Fitting an antibody to SwrAA

A histidine sits in a loop of SwrAA, a swarming motility protein from Bacillus, with a lysine beside it and acidic residues close by. Together with a neighbouring stretch of greasy, aromatic and acidic side chains, it forms the site addressed here by an antibody Fv. Every structure and every effect on binding below comes from computation, with nothing measured in an experiment.

The target sequence is: MGKKSSTIRKKIFEQLFQEMKKRDNSLHLSNVRVYKGVQFFCIYLANYTEIKHIDEICKIVIEDFFQYLLNNQKQNGMSLSDMKKTISAIQEITNVSSCEHLFDFSLSNLSLWAKLK

The starting antibody is: VH: QVQLQQPGAELVKPGASVKLSCKASGYTFTGYRMNWVKQRPGQGLEWIGNVFPKYGDTNYNEKFKNKATLTVDTSSSTAYMQLSSLTSDDSAFYYCVRSDHLILQYWGQGTLVTVSA VL: EIVMTQAAPSVPVTPGESVSISCRSSKSLRTPGGSLLLNWFLQRPGQSPQLLIYRASRRFSGVPDRFSGSGSETAFTLRTSRVEAEDVGVYYCMQSLELPLTFGSGTKLELK

A model of the two together, with the target as the first chain:
């Protein structure tokens, strides 16, 4: 969390979320659950990272956020389906999905399934 | 291959300034923060700060905020650190370090700055 | 700022031995997602530091699998299962949870 004030965190959130909306070419954010999930991602970034620009978002940050969602599922109210859709939207909007080393949600990915259990 | 090329040494007089360079190659320079780390001979490591080349924004360790100025030249893929008002306490190795989400992945070979009258 | 403590300034070792190096943080390095933001570096004589381990237990690219990391909240351990001559140098831990990034004072691995 660091030493950021609530005013600074709010400004960072607003900047990040506006940039996510501008880059949402496939209209992921028209889905209400994905919209809320992406807002939560930007809140997560503002609260728990030193990221200030969407261009700094890397696959390791998205991995951390996904693990955060899994660890806090009761509190965040997100289904696994909502989480997958949210992560897929984030990867596409930030253009990190082209890296090929992020989550593969196919049923053939046994290592990912092991982590979900 | 990610490479960060630094001059081997700089000899400077007390009270002067020096501008250290770090030439990056083998990756997209504007996509990763460049960090600077100080190491006095035979001593430990101190993080000075970083810069995001795409936008030029910086984070500084409070200890170095009035000592170091971090800049970049994106056209030459070069990061710079200017050290001002040099004293013998500034005699040290200075490393540039590329990070991805604060993971200090790739280190230059360092520049030895020697401050002597 | 977070203080990183490496209590042992040096550890003597015979090639082929297994060795552990310890590091403590003044506050938990666990993120809300459960990741431990602790990194290990090796600085060989005359060289710059190189990353060995990030996220407490993940090996960086090209790092031999004899190196492993573990830990919890504030206490962390780097292990090597079989020391080679090229493993001699100073090992530093570093927290990457918050700025400023802070390092431990280092632990020198020396041949007996």
């Amino acid at each position: 969390m660091g030493k950021k004030s609530s005013t600074i965190r709010k400004k960072i959130f607003e900047q990040l979320f506006q940039e996510m909306k501008k880059r949402d070419n496939s209209l992921h954010l028209s889905n209400v659950r994905v919209y809320k999930g992406v807002q939560f991602f930007c809140i997560y970034l503002a609260n728990y990272t030193e990221i200030k620009h969407i261009d700094e978002i890397c696959k390791i940050v998205i991995e951390d956020f996904f693990q955060y969602l899994l660890n806090n599922q009761k509190q965040n109210g997100m289904s696994l389906s909502d989480m997958k859709k949210t992560i897929s939207a984030i990867q596409e909007i930030t253009n990190v999905s082209s890296c090929e080393h992020l989550f593969d949600f196919s049923l053939s990915n046994l290592s990912l399934w092991a982590k979900l259990k | 291959q990610v490479q960060l090329q630094q001059p081997g040494a700089e000899l400077v007089k007390p009270g002067a300034s020096v501008k250290l360079s770090c030439k990056a190659s083998g990756y997209t320079f504007t996509g990763y923060r460049m960090n600077w780390v100080k190491q006095r001979p035979g001593q430990g490591l101190e993080w000075i700060g970083n810069v995001f080349p795409k936008y030029g924004d910086t984070n500084y360790n409070e200890k170095f905020k009035n000592k170091a100025t971090l800049t970049v030249d994106t056209s030459s893929s070069t990061a710079y650190m200017q050290l001002s008002s040099l004293t013998s306490d500034d005699s040290a190795f200075y490393y540039c370090v590329r990070s991805d989400h604060l993971i200090l992945q790739y280190w230059g070979q360092g520049t030895l700055v020697t401050v002597s009258a | 700022e977070i203080v990183m403590t490496q209590a042992a300034p040096s550890v003597p070792v015979t090639p082929g031995e297994s060795v552990s190096i310890s590091c403590r943080s003044s506050k938990s390095l666990r993120t809300p997602g459960g990741s431990l933001l602790l990194n290990w570096f090796l600085q060989r004589p005359g060289q710059s530091p190189q990353l060995l381990i990030y996220r407490a237990s993940r090996r960086f690219s090209g790092v031999p699998d004899r190196f492993s990391g573990s830990g919890s909240e504030t206490a962390f351990t780097l292990r090597t299962s079989r020391v080679e001559a090229e493993d001699v140098g100073v090992y530093y831990c570093m927290q990457s949870l918050e700025l400023p990034l802070t390092f431990g004072s280092g632990t020198k691995l020396e041949l007996k």

Antibody residues are marked heavy or light and numbered sequentially along each chain. Each candidate is built on, and compared with, the best design so far, called the incumbent.

Is heavy F52N/D57Q tolerated without loss of affinity? No, predicted affinity falls steeply, and the starting design stays. In CDR-H2, heavy Phe52 rests against the target's His53, Asp55 and Glu56, while heavy Asp57 touches and hydrogen bonds to that same histidine. The candidate cannot be placed reliably on the target, so its contacts are unknown. Losing a ring and a carboxylate together may undo the hold on this loop.

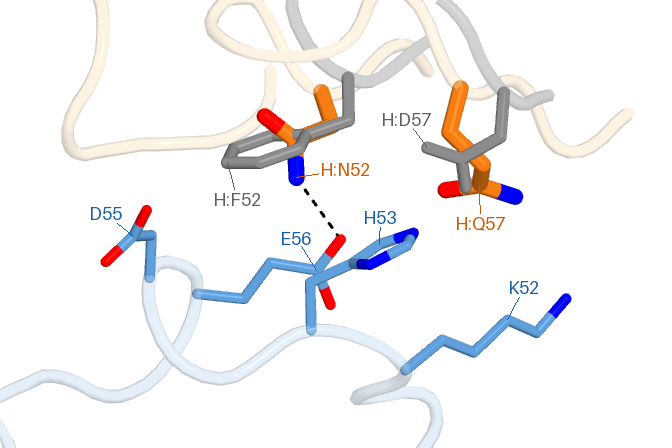
Heavy F52N/D57Q beside the target's Lys52, His53, Asp55 and Glu56, with old side chains gray, new ones orange and target residues blue. In every panel, a dashed line is a polar contact in that particular model; the description keeps to bonds found in a majority of the models.

Does heavy D100Q/light L97F affect binding? It seems to: predicted binding improves, and this becomes the incumbent. In CDR-H3, heavy Gln100 keeps the aspartate's contact with target Cys58 and also reaches Cys99. In CDR-L3, light Leu97 had no lasting contact, whereas phenylalanine lies against target Met1 and their backbones hydrogen bond. Light Gly33 loses its backbone bond to target Asn71. Added packing, or one less negative charge near an acidic site, could explain the gain.

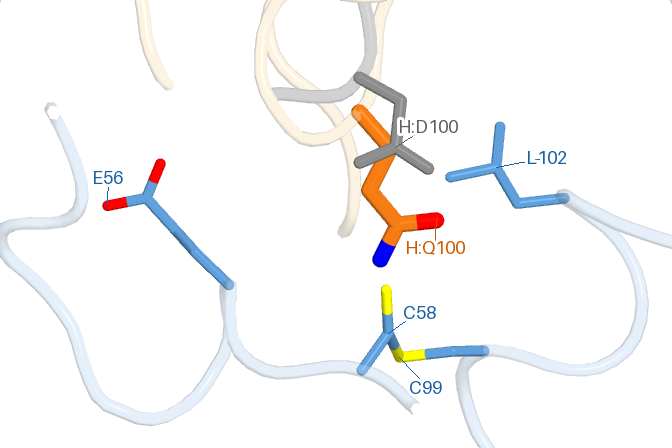
Heavy D100Q with the target's Glu56, Cys58, Cys99 and Leu102.

Would heavy Y55H/light L37R make the binder better? Probably not; it looks worse in the model and is dropped. Heavy His55 preserves the tyrosine's contact with target His53 and hydrogen bond to target Asp55. In CDR-L1, light Leu37 only grazed target Met1, but arginine forms a salt bridge with target Asp64. Despite new contacts elsewhere, light Ser35 loses its bond to that aspartate and light Arg55 leaves target Ile60. Light Arg55 already pairs with Asp64, so a second arginine may crowd the spot.

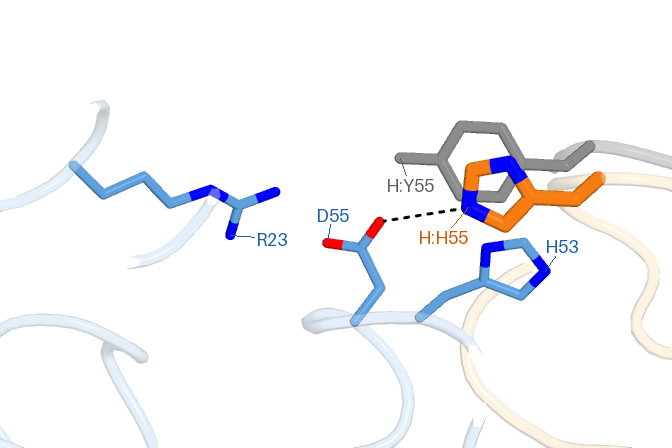
Heavy Y55H with the target's Arg23, His53 and Asp55.

What does heavy R33K/light S35H do to predicted binding? Decline. The drop is large, and the incumbent stands. Heavy Lys33 in CDR-H1 keeps the salt bridge to target Glu56, and light His35 keeps the hydrogen bond to target Asp64. However, heavy Phe52, Asn59 and Leu102 lose their respective contacts with target Asp55, Lys52 and Glu50. A replacement can apparently preserve its own bond while its different shape unsettles others.

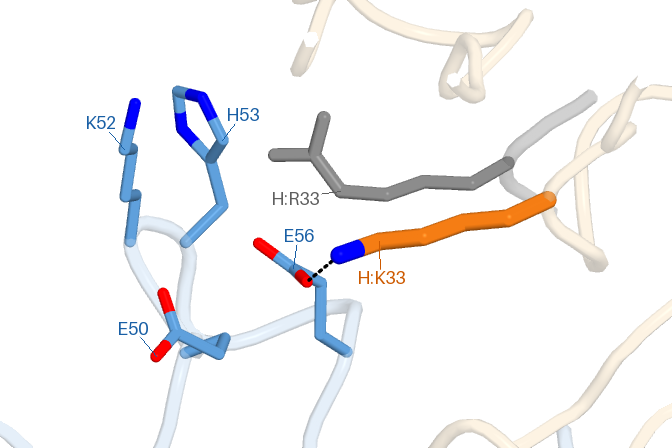
Heavy R33K with the target's Glu50, Lys52, His53 and Glu56.

Is heavy R33G/light G33P harmful or helpful to the complex? Very harmful, by prediction, so neither edit is kept. Light Pro33 settles against target Tyr44, Asp64 and Tyr68, in an area the glycine only brushed, and its backbone bonds to target Asn71. Heavy Gly33 forfeits the salt bridge to target Glu56, and heavy Phe52 slips off target His53. The lost charge pair is a likely cause, though proline may also strain the light loop.

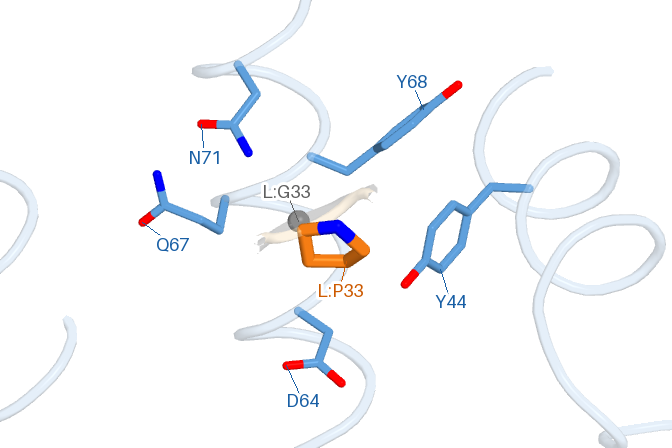
Light G33P with the target's Tyr44, Asp64, Gln67, Tyr68 and Asn71.

Would heavy Q105D/light F97L hurt how the antibody sticks? No, the model suggests no real effect, and the incumbent remains. Heavy Gln105 in CDR-H3 hardly reaches target Leu102, and aspartate finds no stable partner. Light Leu97 still touches target Met1, without the backbone bond, while light Gly33 regains its bond to target Asn71. Both edited positions look peripheral here, unless their effects cancel.

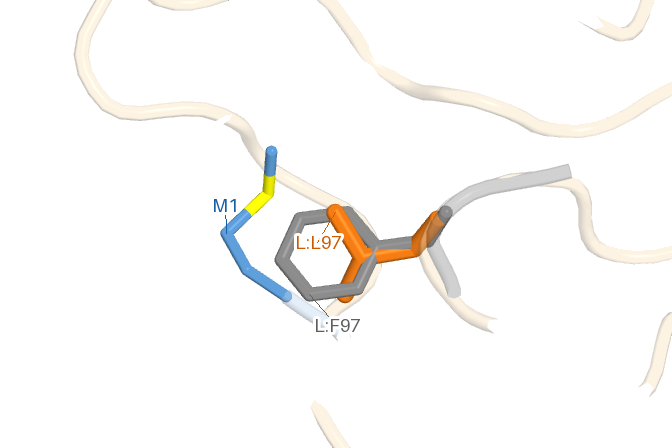
Light F97L with the target's Met1.

Is heavy F52H/light R55D tolerated without loss of affinity? Yes, predicted affinity even improves, giving a new incumbent. Heavy His52 keeps a ring against target His53 and Glu56, though it no longer leans on target Asp55. In CDR-L2, light Asp55 gives up the arginine's salt bridge to target Asp64 and most of its contact with Ile60. Meanwhile target Tyr44 gains packing from light Pro32 and a backbone hydrogen bond from light Gly33. Removing the long arginine may let CDR-L1 seat better, but the two edits cannot be separated.

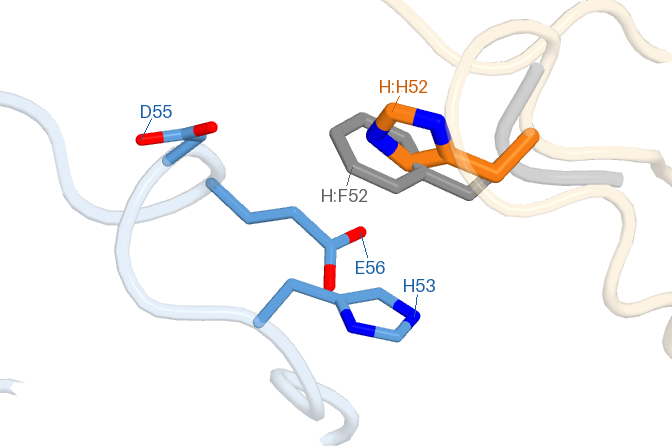
Heavy F52H with the target's His53, Asp55 and Glu56.

Does light P32V/F97L change how the antibody binds? It seems to: modelled binding weakens greatly, and the candidate is set aside. Light Val32 meets target Tyr44, Tyr48 and Tyr68 as proline did, but neighbouring Gly33 loses its bond to Tyr44, and light Leu97 lets go of target Met1. Since F97L was earlier part of a neutral pair, suspicion falls on losing the proline, whose ring may hold the loop in shape.

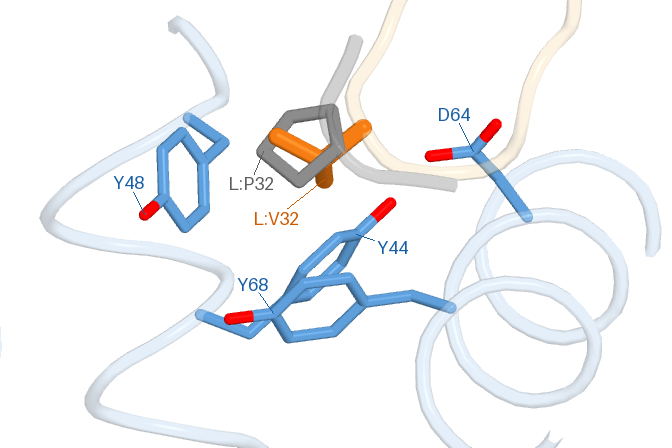
Light P32V with the target's Tyr44, Tyr48, Asp64 and Tyr68.

Would heavy Y55H/light L37R make the present incumbent better? Probably, yes. This time predicted binding improves, and both edits are carried forward. Heavy His55 stays against target His53 but drops the tyrosine's hydrogen bond to target Asp55. That aspartate bonds to heavy His52 instead and loses its salt bridge with heavy Lys54. Light Arg37, like the leucine it replaces, has no persistent target contact. These contacts do not clearly explain the gain, but with light Arg55 gone, two arginines no longer converge on target Asp64. The same edits can fare differently once their neighbours change.

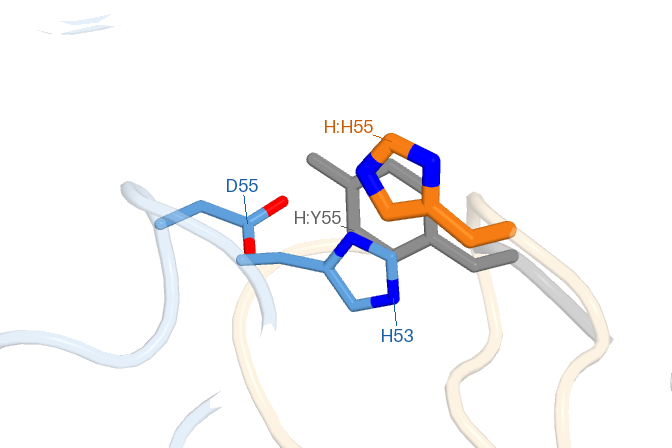
Heavy Y55H with the target's His53 and Asp55.

What verdict describes the predicted effect of heavy T30V/light G33I? Decline. It is a steep one, and both edits are discarded. Heavy Thr30 in CDR-H1 only skims target Asp55, and valine makes no lasting contact. Light Ile33 presses on target Asp64 and Tyr68 but loses the glycine's bond to Tyr44. Light Asp55 ends up near the like-charged target Asp64, and heavy His101 parts from target Cys58 and Ile60. Bulk in the light loop plausibly shifts the wider interface.

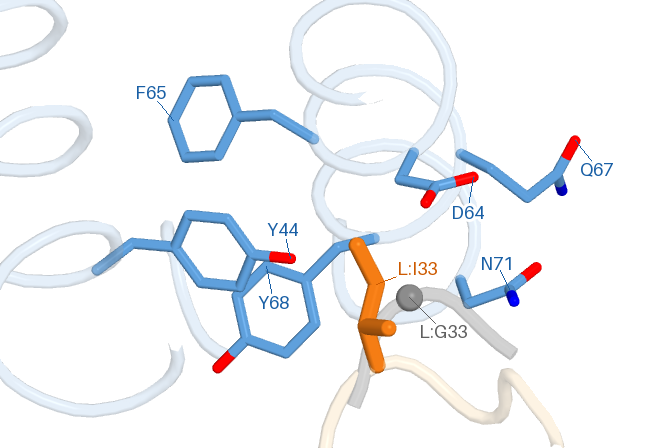
Light G33I with the target's Tyr44, Asp64, Phe65, Gln67, Tyr68 and Asn71.

Is heavy K54E/light T31Y harmful or helpful? Harmful, the model says, so the incumbent holds. Heavy Lys54 sits near the target's positive Arg23, but glutamate merely trades that repulsion for another with target Asp55. Light Thr31 hydrogen bonds to target Asp64, whereas tyrosine only brushes that residue, Tyr48 and Thr49. Light Gly33 also loses its bond to target Tyr44, and heavy Asp57 its packing against target His53. Either edit could be responsible.

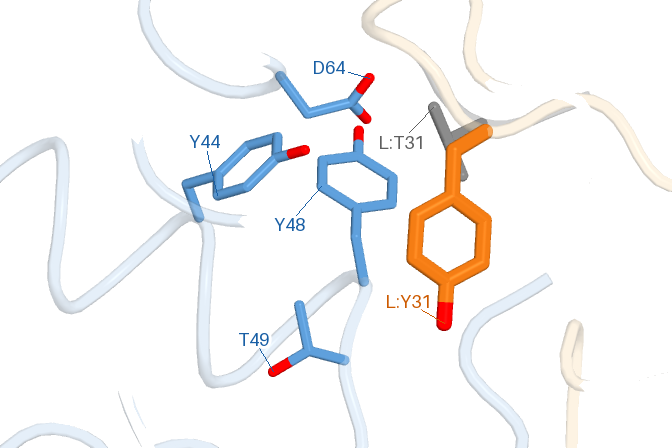
Light T31Y with the target's Tyr44, Tyr48, Thr49 and Asp64.

Would light G34P/R58I hurt binding? Yes, it is predicted to hurt badly, and is not adopted. Light Gly34 grazes target Asp64, and proline makes similarly faint contact with Gln67 and Asn71. In CDR-L2, light Ile58 offers nothing in place of the arginine's salt bridge to target Glu63. Light Gly33 gains a bond to target Asn71, but light Thr31 loses target Asp64, which light Asp55 now approaches, and heavy His101 loses target Cys58 and Ile60. A stiffer loop and a missing charge pair may both contribute.

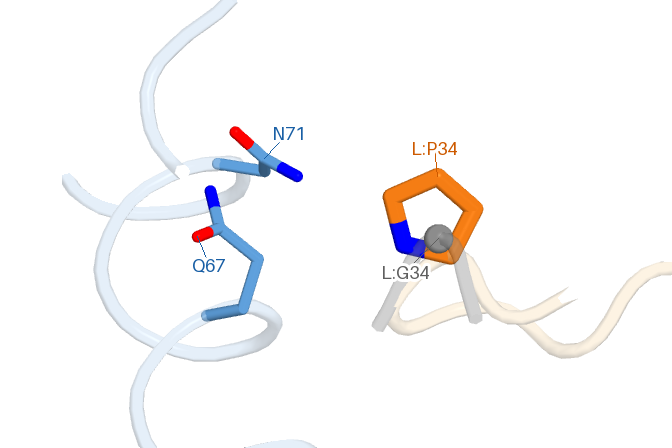
Light G34P with the target's Gln67 and Asn71.

Can the antibody take heavy D57Y/light G33N without losing affinity? No, computed affinity drops sharply, leaving the incumbent in place. Heavy Asp57 had hydrogen bonded to target His53, and light Gly33 to target Tyr44. No dependable arrangement of the new complex emerges, so contacts cannot apportion blame. Both positions have figured in large losses before, though always alongside another edit.

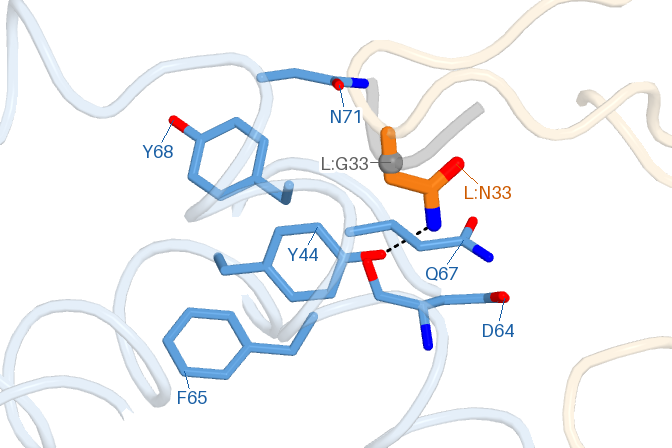
Light G33N with the target's Tyr44, Asp64, Phe65, Gln67, Tyr68 and Asn71.

Does light D55L/R58H affect binding? It seems to: predicted binding weakens, and the edits are left behind. Light Leu55 rests on target Ile60, which aspartate scarcely reached, while light His58 exchanges the salt bridge with target Glu63 for packing and a hydrogen bond at target Ser108. The antibody shifts, with heavy His55 gaining a bond to target Asp55, heavy His101 leaving target Thr49 and light Gly33 releasing target Tyr44. The arginine may help keep the light chain in position.

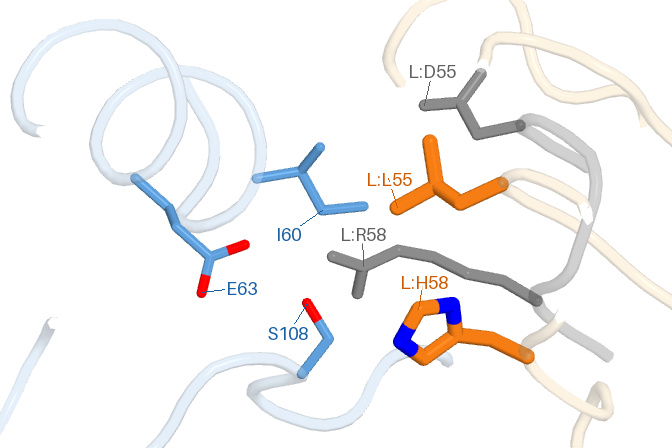
Light D55L/R58H with the target's Ile60, Glu63 and Ser108.

The best design overall carries heavy F52H/Y55H/D100Q and light L37R/R55D/L97F. It is predicted to bind far better than the start, with a confidently modelled interface.

Its sequence is: VH: QVQLQQPGAELVKPGASVKLSCKASGYTFTGYRMNWVKQRPGQGLEWIGNVHPKHGDTNYNEKFKNKATLTVDTSSSTAYMQLSSLTSDDSAFYYCVRSQHLILQYWGQGTLVTVSA VL: EIVMTQAAPSVPVTPGESVSISCRSSKSLRTPGGSLRLNWFLQRPGQSPQLLIYDASRRFSGVPDRFSGSGSETAFTLRTSRVEAEDVGVYYCMQSFELPLTFGSGTKLELK

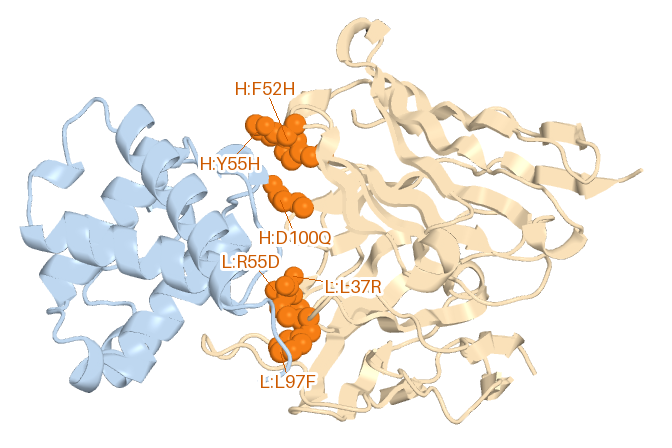
The whole final complex, with the target pale blue, the antibody pale orange and side chains that differ from the start as orange spheres.

On the heavy chain, the predictions favor surrounding target His53 with rings at positions 52 and 55, histidines in the best design, and a hydrogen-bonding Asp57. Heavy Arg33 pairs with target Glu56, and heavy Asn59 bonds to target Lys52. Heavy Gln100, His101 and Ile103 supply packing over the target's Cys58, Ile60 and Val61.

On the light chain, they favor Pro32 against the target's tyrosines, glycines at 33 and 34, the small hydroxyl side chains of Thr31 and Ser35 for target Asp64, and Arg58 for target Glu63. Because the edits come in pairs, each preference is an inference. Within that limit, the predictions argue against adding bulk or stiffness at those glycines, placing arginines at both light 37 and 55, or giving up the salt bridges to target Glu56 and Glu63, even in return for new packing.